The target is the bacterial addiction module toxin RelE.

Target sequence: MSWAISWEKRALKELAKLDRQHRTRVVEAVEGLAKDPFQGTAIEGQWEGLRRLRVGSYRVIYALDRGQLLVLVLRVGHRREVYR

Starting nanobody, numbered sequentially along its chain: QVQLVETGGGLVQPGGSLRLSCTASGFSFKFYPMNWVRQAPGKGLEWLSRILAGSRLPKYADSVKGRFTISRDNAKNTLYLQMNSLQPDDTAVYFCAREAPGSPPGIDGLDSWGQGTQVTVSS

In silico complex, binder last:
Amino acid sequence: MSWAISWEKRALKELAKLDRQHRTRVVEAVEGLAKDPFQGTAIEGQWEGLRRLRVGSYRVIYALDRGQLLVLVLRVGHRREVYR
Amino acid sequence: QVQLVETGGGLVQPGGSLRLSCTASGFSFKFYPMNWVRQAPGKGLEWLSRILAGSRLPKYADSVKGRFTISRDNAKNTLYLQMNSLQPDDTAVYFCAREAPGSPPGIDGLDSWGQGTQVTVSS
């Protein structure tokens, strides 16, 4: 079963700021979530309920909507800029 | 476009109650932690309360704990603040604000704000 991928406006803006090489790697990693949406790690603490996917030095924060089979990408940023 | 619109402010006598609402649009509300912040006349911003995306146990500033209750209705894209036992020191503009996942804790992690609603507690 394949999940749909959707990007929030902030995540699209953050993605657009990456250079082409890193942007391509992040997009490919996010597209992999369509087949395995749980490969990112569950986030604990104040962001509980969200997941984080590591792509080199970058982090993708996303949510899953199981009712719609939707991966919603909320943030893309360098690990130093993305809290925990 | 992200929009947050607060309503429910007004004039109330000391000891009274008000319920504020914040209607959200332009983003997937149910996945974002939400916050209430206020600014009294001539003062800085004071964080009041936070509720997580899943409506888990909320947190409160000591100044409002026991008197204010934050809640959310994800089906209606609406955040609420029930304010009881209001006193003159609660007079302020009240803002709802969206928390950016992965941002620093506190007010600096709030990336979208409403215009605010005035609450005035006076005899």

The structures here are computed rather than measured, so every effect on binding is a prediction.

## Variant 1: D111E

D111E lengthens an acidic side chain in the binder's CDR3 that forms a salt bridge with target R10. The variant is predicted to bind more weakly than the start, which remains the incumbent, or best design so far. No reliable binding arrangement emerges. Since the charge is unchanged, side-chain reach probably matters.

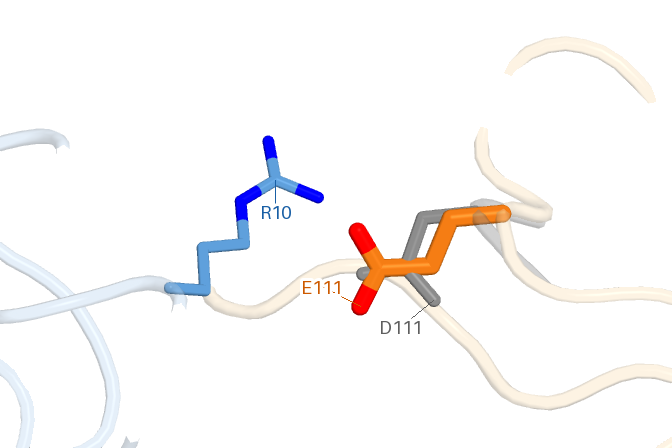
D111E overlaid on the earlier design's pose beside target R10, with the old side chain gray, the new one orange and the target blue. Dashes in these pictures mark polar contacts in a single prediction; a bond that most other predictions lack is treated as absent in the text.

## Variant 2: E99Q

E99Q neutralizes a CDR3 residue that rests against target W47. The swap is expected to hurt, and the binder's placement becomes uncertain. Glutamine is close to glutamate in size, which points to charge or hydrogen bonding as the cause.

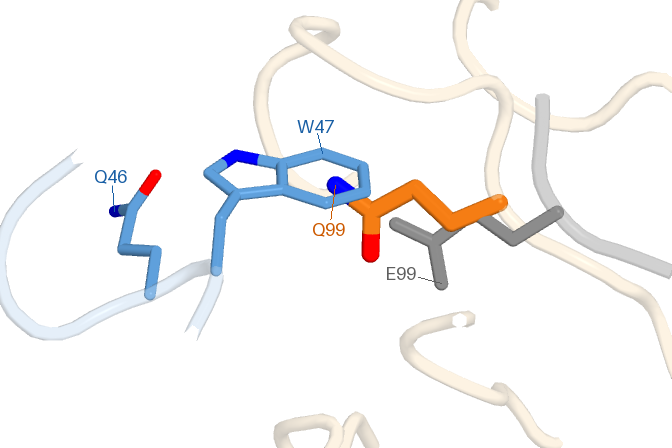
E99Q with target Q46 and W47.

## Variant 3: G102M

G102M adds a side chain in CDR3 where the binder's backbone hydrogen-bonds to that of target Y83. Predicted binding is about the same, so glycine stays. Methionine contacts target I43, W47, I61, V82 and Y83, and binder R98 gains a salt bridge to target E8. The backbone bond disappears, however, perhaps offsetting these gains.

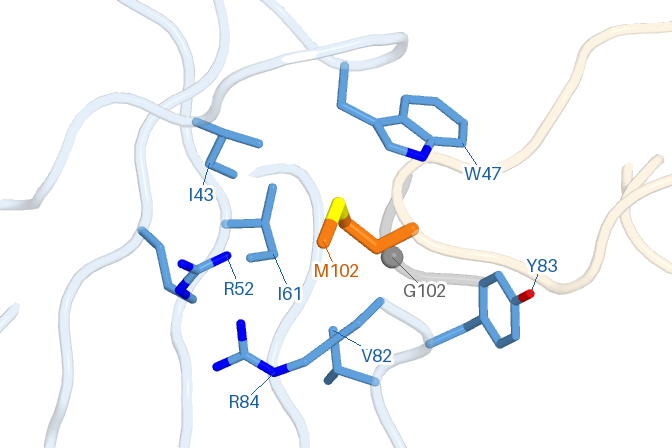
G102M with target I43, W47, I61, V82 and Y83.

## Variant 4: A100W

A100W enlarges a CDR3 residue that only grazes target R10, W47 and R75. It comes out far behind in the prediction, with no dependable bound structure. Light contact need not mean spare room, and the indole ring probably does not fit.

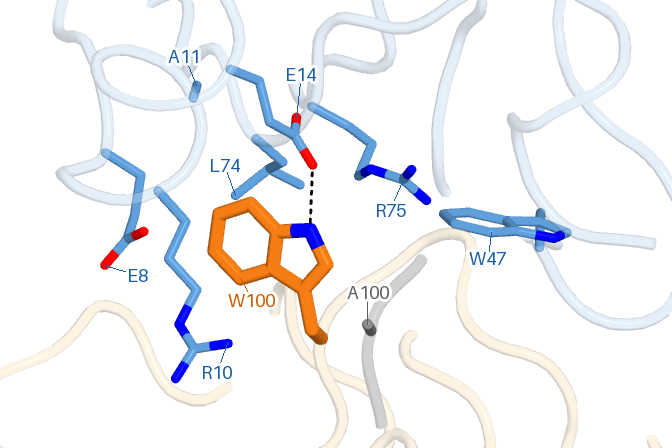
A100W amid target residues including R10, W47 and R75.

## Variant 5: R50Y

R50Y replaces a CDR2 arginine that lies against target Q46 and hydrogen-bonds to its backbone. This variant is predicted to bind much more weakly and cannot be placed with confidence. A rigid ring likely cannot reproduce arginine's flexible reach and hydrogen-bond donors.

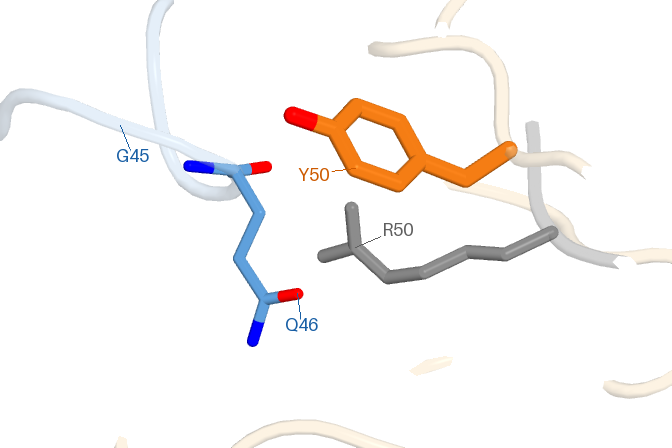
R50Y with target G45 and Q46.

## Variant 6: S28G

S28G removes the side chain of a CDR1 residue whose backbone hydrogen-bonds to target E8. The swap is expected to hurt badly, and it leaves the complex ill-defined. Glycine could still make a backbone bond, so added loop flexibility is a plausible cause.

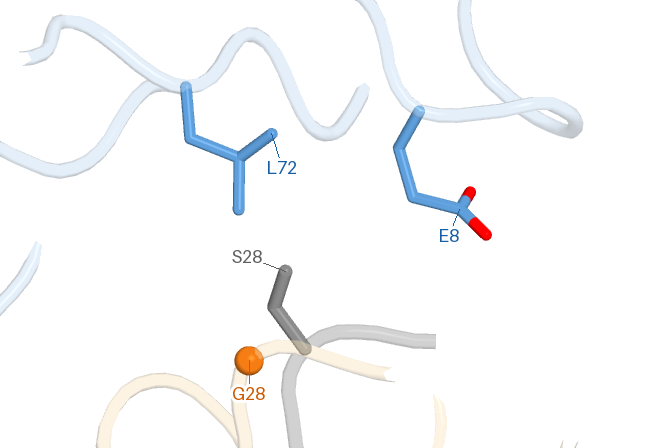
S28G with target E8 and L72.

## Variant 7: P33I

P33I exchanges a CDR1 proline that contacts target W47 for a branched hydrophobic residue. The variant is predicted to bind much more tightly and becomes the incumbent.

Isoleucine meets both Q46 and W47 of the target. Binder F31 now reaches target L50 and binder R50 gains a hydrogen bond to target Q46, while binder R56 loses its salt bridge with target E48. A closer fit around the tryptophan seems to outweigh that loss.

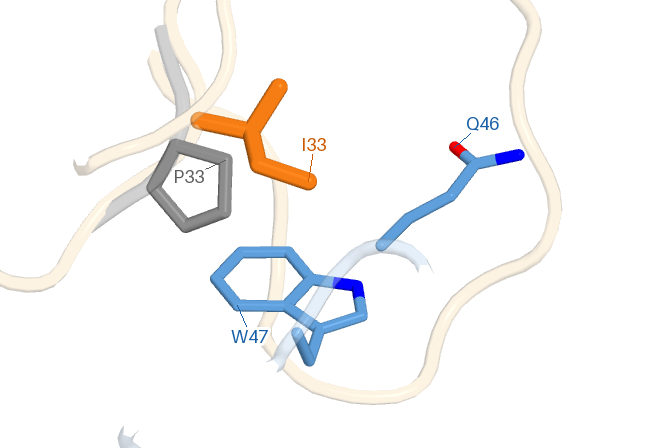
P33I with target Q46 and W47.

## Variant 8: I33K

I33K puts a long, charged side chain where the new isoleucine meets target Q46 and W47. The prediction puts it far behind the incumbent and offers no trustworthy arrangement. Burying a charge while giving up a compact hydrophobic shape is probably costly.

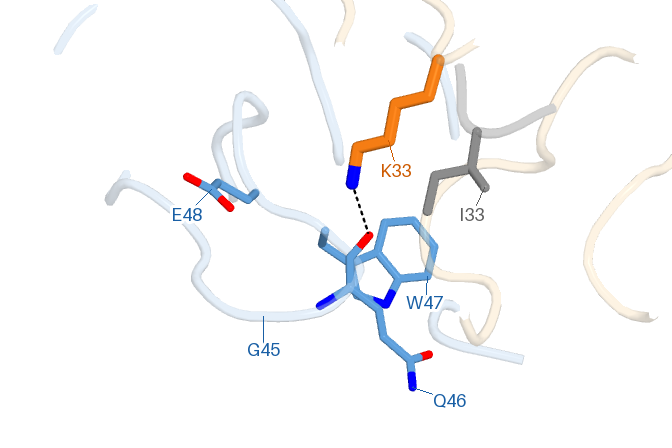
I33K with target G45, Q46, W47 and E48.

## Variant 9: I33L

I33L presents an isomer of isoleucine to the same target pair, Q46 and W47. It is predicted to bind much more weakly, so isoleucine stays. The bound geometry is unresolved, but hydrophobicity alone appears insufficient. Leucine branches one carbon farther from the backbone, which may spoil the fit.

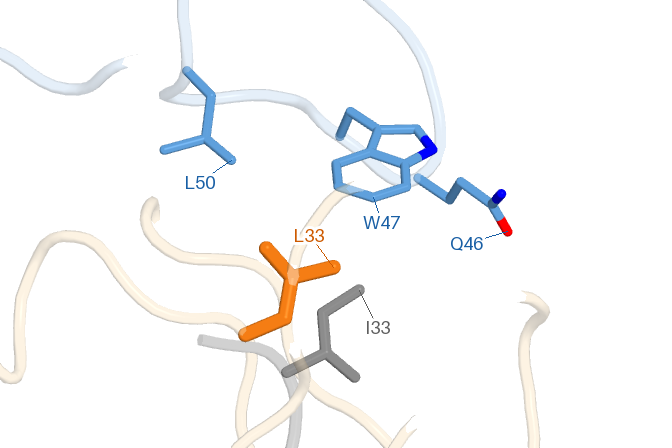
I33L with target Q46, W47 and L50.

## Variant 10: P101N

P101N replaces a CDR3 proline nestled among target W47, L50, I61, L74 and R75, with its backbone hydrogen-bonded to that arginine. The swap is expected to hurt greatly, and no convincing complex results. A polar amide likely suits this mostly hydrophobic pocket poorly, and the loop also loses proline's rigidity.

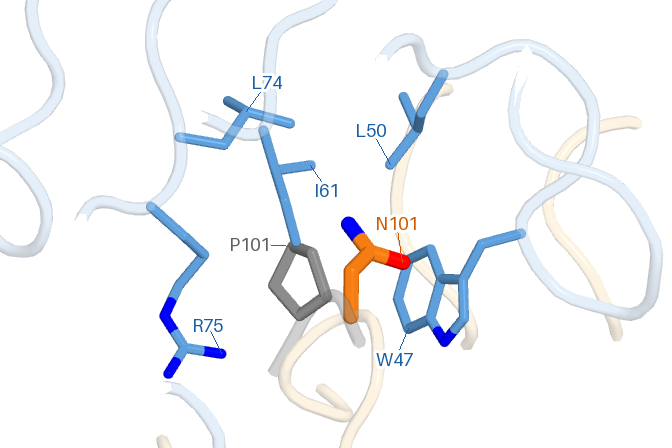
P101N overlaid on the earlier design's pose, with target W47, L50, I61, L74 and R75.

## Variant 11: S103N

S103N enlarges a CDR3 serine that, in the incumbent, just brushes target R75 and Y83. The variant falls far behind in the prediction, with its position on the target in doubt. Such slight contacts do not explain the drop, though space may be tight here.

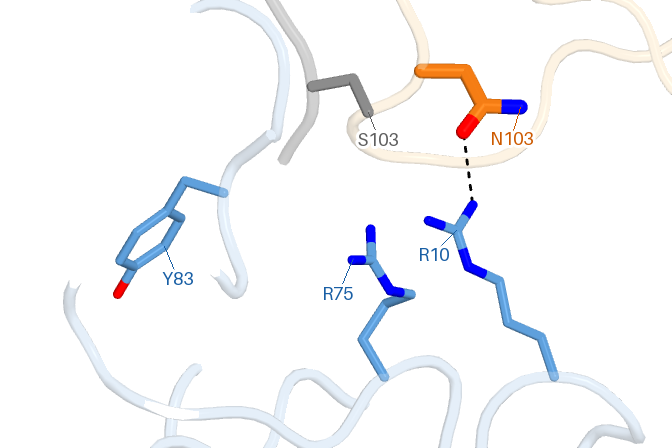
S103N with target R10, R75 and Y83.

## Variant 12: G54K

G54K adds a positive charge at a CDR2 position that has no consistent contact with the target. It comes out far ahead in the prediction and joins P33I in the incumbent.

The lysine only skims target E48 and G49, while binder P104 in CDR3 gains contact with target Y83. Attraction to the nearby glutamate may contribute, but the direct contacts are too light to account for so large a gain.

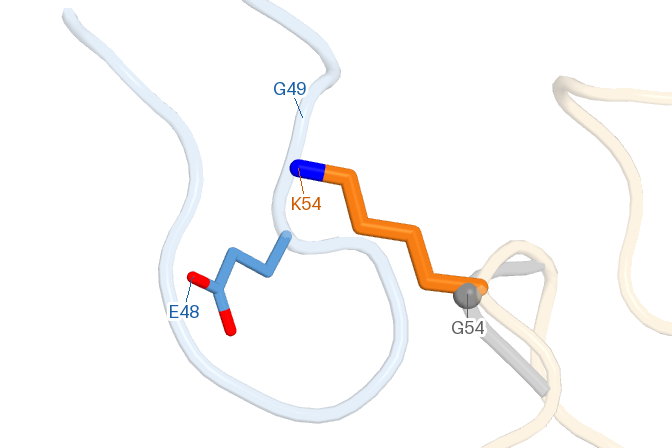
G54K with target E48 and G49.

## Variant 13: F27Y

F27Y adds a hydroxyl to a CDR1 ring in marginal contact with target E8. Predicted binding is essentially unchanged, and the swap is not kept. Tyrosine's contact is equally faint, suggesting that the hydroxyl has little to do. A salt bridge appears between binder R98 and target E8 without evident benefit.

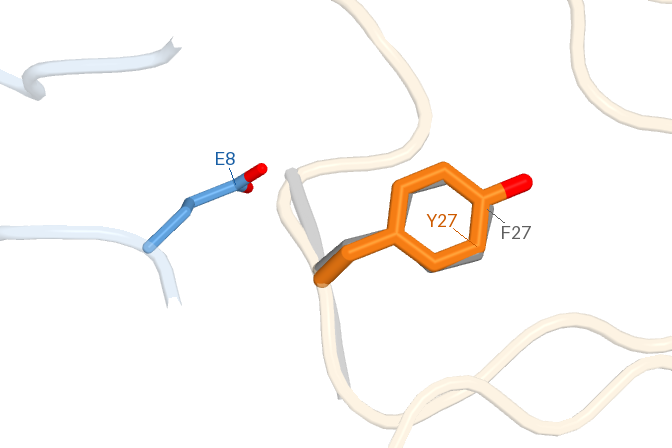
F27Y with target E8.

## Variant 14: F31S

F31S trades the CDR1 ring lying against target L50, A63 and L72 for a small polar group. The variant is predicted to bind much more weakly, and its new contacts cannot be assigned reliably. Serine is probably too small and polar to cover this hydrophobic patch.

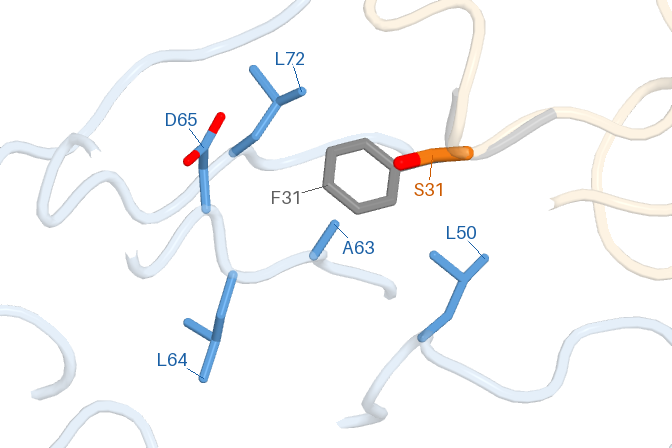
F31S overlaid on the earlier design's pose, with target L50, A63, L64, D65 and L72.

## Variant 15: P101I

P101I puts a branched side chain where the binder's proline contacts target W47, L50, I61 and L74. The swap is expected to hurt.

Isoleucine keeps the backbone hydrogen bond to target R75 and also lies against that residue, but misses target I61. Binder Y32 loses contact with target L74, and binder G102 and S103 lose their hydrogen bonds to target Y83 and R75, respectively. Proline may shape the loop for its neighbors as well as fill the pocket.

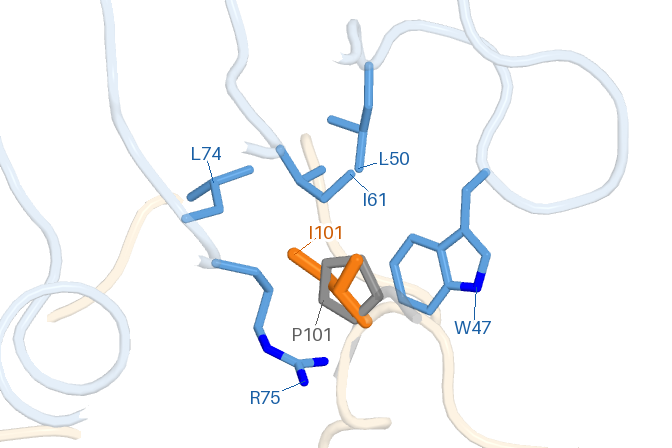
P101I with target W47, L50, I61, L74 and R75.

## Variant 16: S28A

S28A removes only the hydroxyl from the CDR1 serine whose backbone bonds to target E8. The swap is expected to help and is carried forward into the incumbent.

Alanine makes only glancing contact with target E8 and L72, and the hydrogen bond is no longer seen, so the contacts do not explain the gain. Read alongside S28G, the result suggests that a small side chain usefully restrains the loop while the hydroxyl is dispensable.

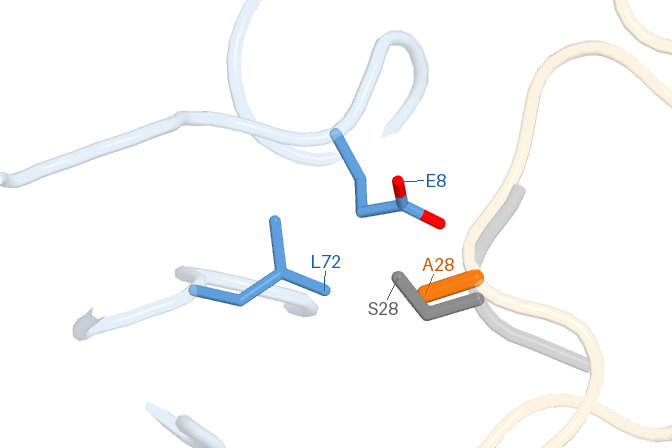
S28A with target E8 and L72.

## Variant 17: R56G

R56G strips the side chain from a CDR2 residue with no lasting target contact in the incumbent. The two designs come out about level in the prediction, so arginine stays. Glycine finds no partner either, though binder K54 settles against target E48. The arginine apparently contributes little at this stage.

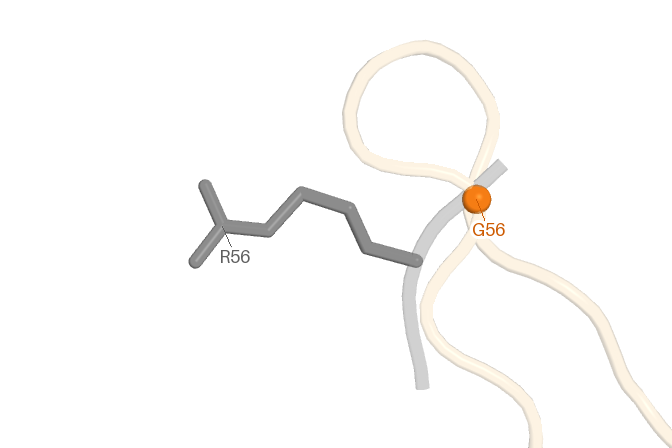
R56G, with no target residue near enough to draw.

## Variant 18: P101V

P101V places valine where the binder's proline sits among target W47, L50, I61, L74 and R75. It is predicted to bind much more weakly, and proline stays.

The backbone bond to target R75 survives, but contact with target I61 goes, and binder Y32, G102 and S103 lose the same interactions as in P101I. This again suggests a structural role for the ring, although the contacts do not show why valine costs more than isoleucine.

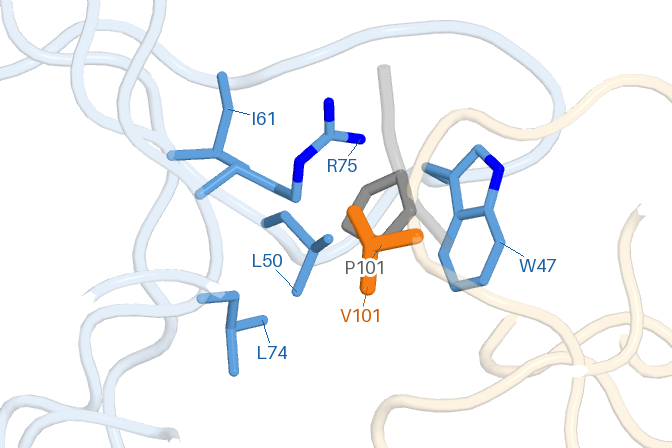
P101V with target W47, L50, I61, L74 and R75.

## What RelE wants from a binder

The best design overall carries S28A, P33I and G54K. It is predicted to bind much more tightly than the start, with a confidently modeled interface.

Final sequence: QVQLVETGGGLVQPGGSLRLSCTASGFAFKFYIMNWVRQAPGKGLEWLSRILAKSRLPKYADSVKGRFTISRDNAKNTLYLQMNSLQPDDTAVYFCAREAPGSPPGIDGLDSWGQGTQVTVSS

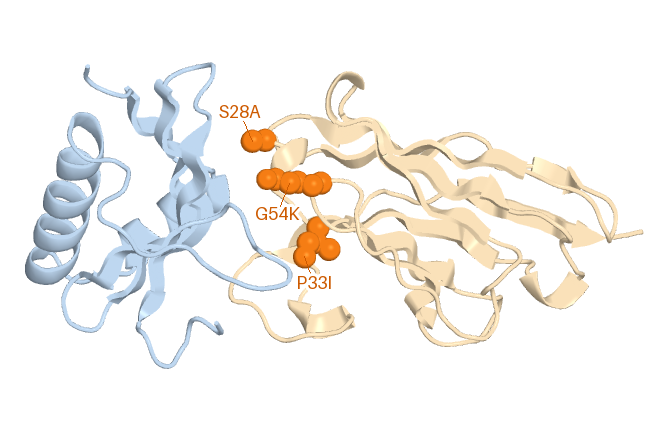
The whole final complex, with the target pale blue, the binder pale orange and the side chains changed by S28A, P33I and G54K as orange spheres.

The predictions favor closely fitted hydrophobic side chains at three binder positions. Isoleucine at 33 meets target Q46 and W47, phenylalanine at 31 covers target L50, A63 and L72, and proline at 101 fills the pocket lined by target W47, L50, I61, L74 and R75.

Around these, they favor binder R50 for its hydrogen bond to target Q46, binder E99 against target W47, and binder D111 for its salt bridge to target R10. They also prefer alanine at binder positions 28 and 100, lysine over glycine at 54, and serine at 103, which hydrogen-bonds to target R75 in the final model. Binder K30, Y32, L52 and P104 engage target D65, E8, Q46 and Y83, respectively, but no variant tests them.

The predictions disfavor extra bulk at binder positions 100 and 103, glycine at 28, and polar replacements at the three hydrophobic positions. Even conservative swaps such as I33L, E99Q and D111E are expected to hurt, so this surface appears to need the shape of a side chain matched as closely as its chemistry.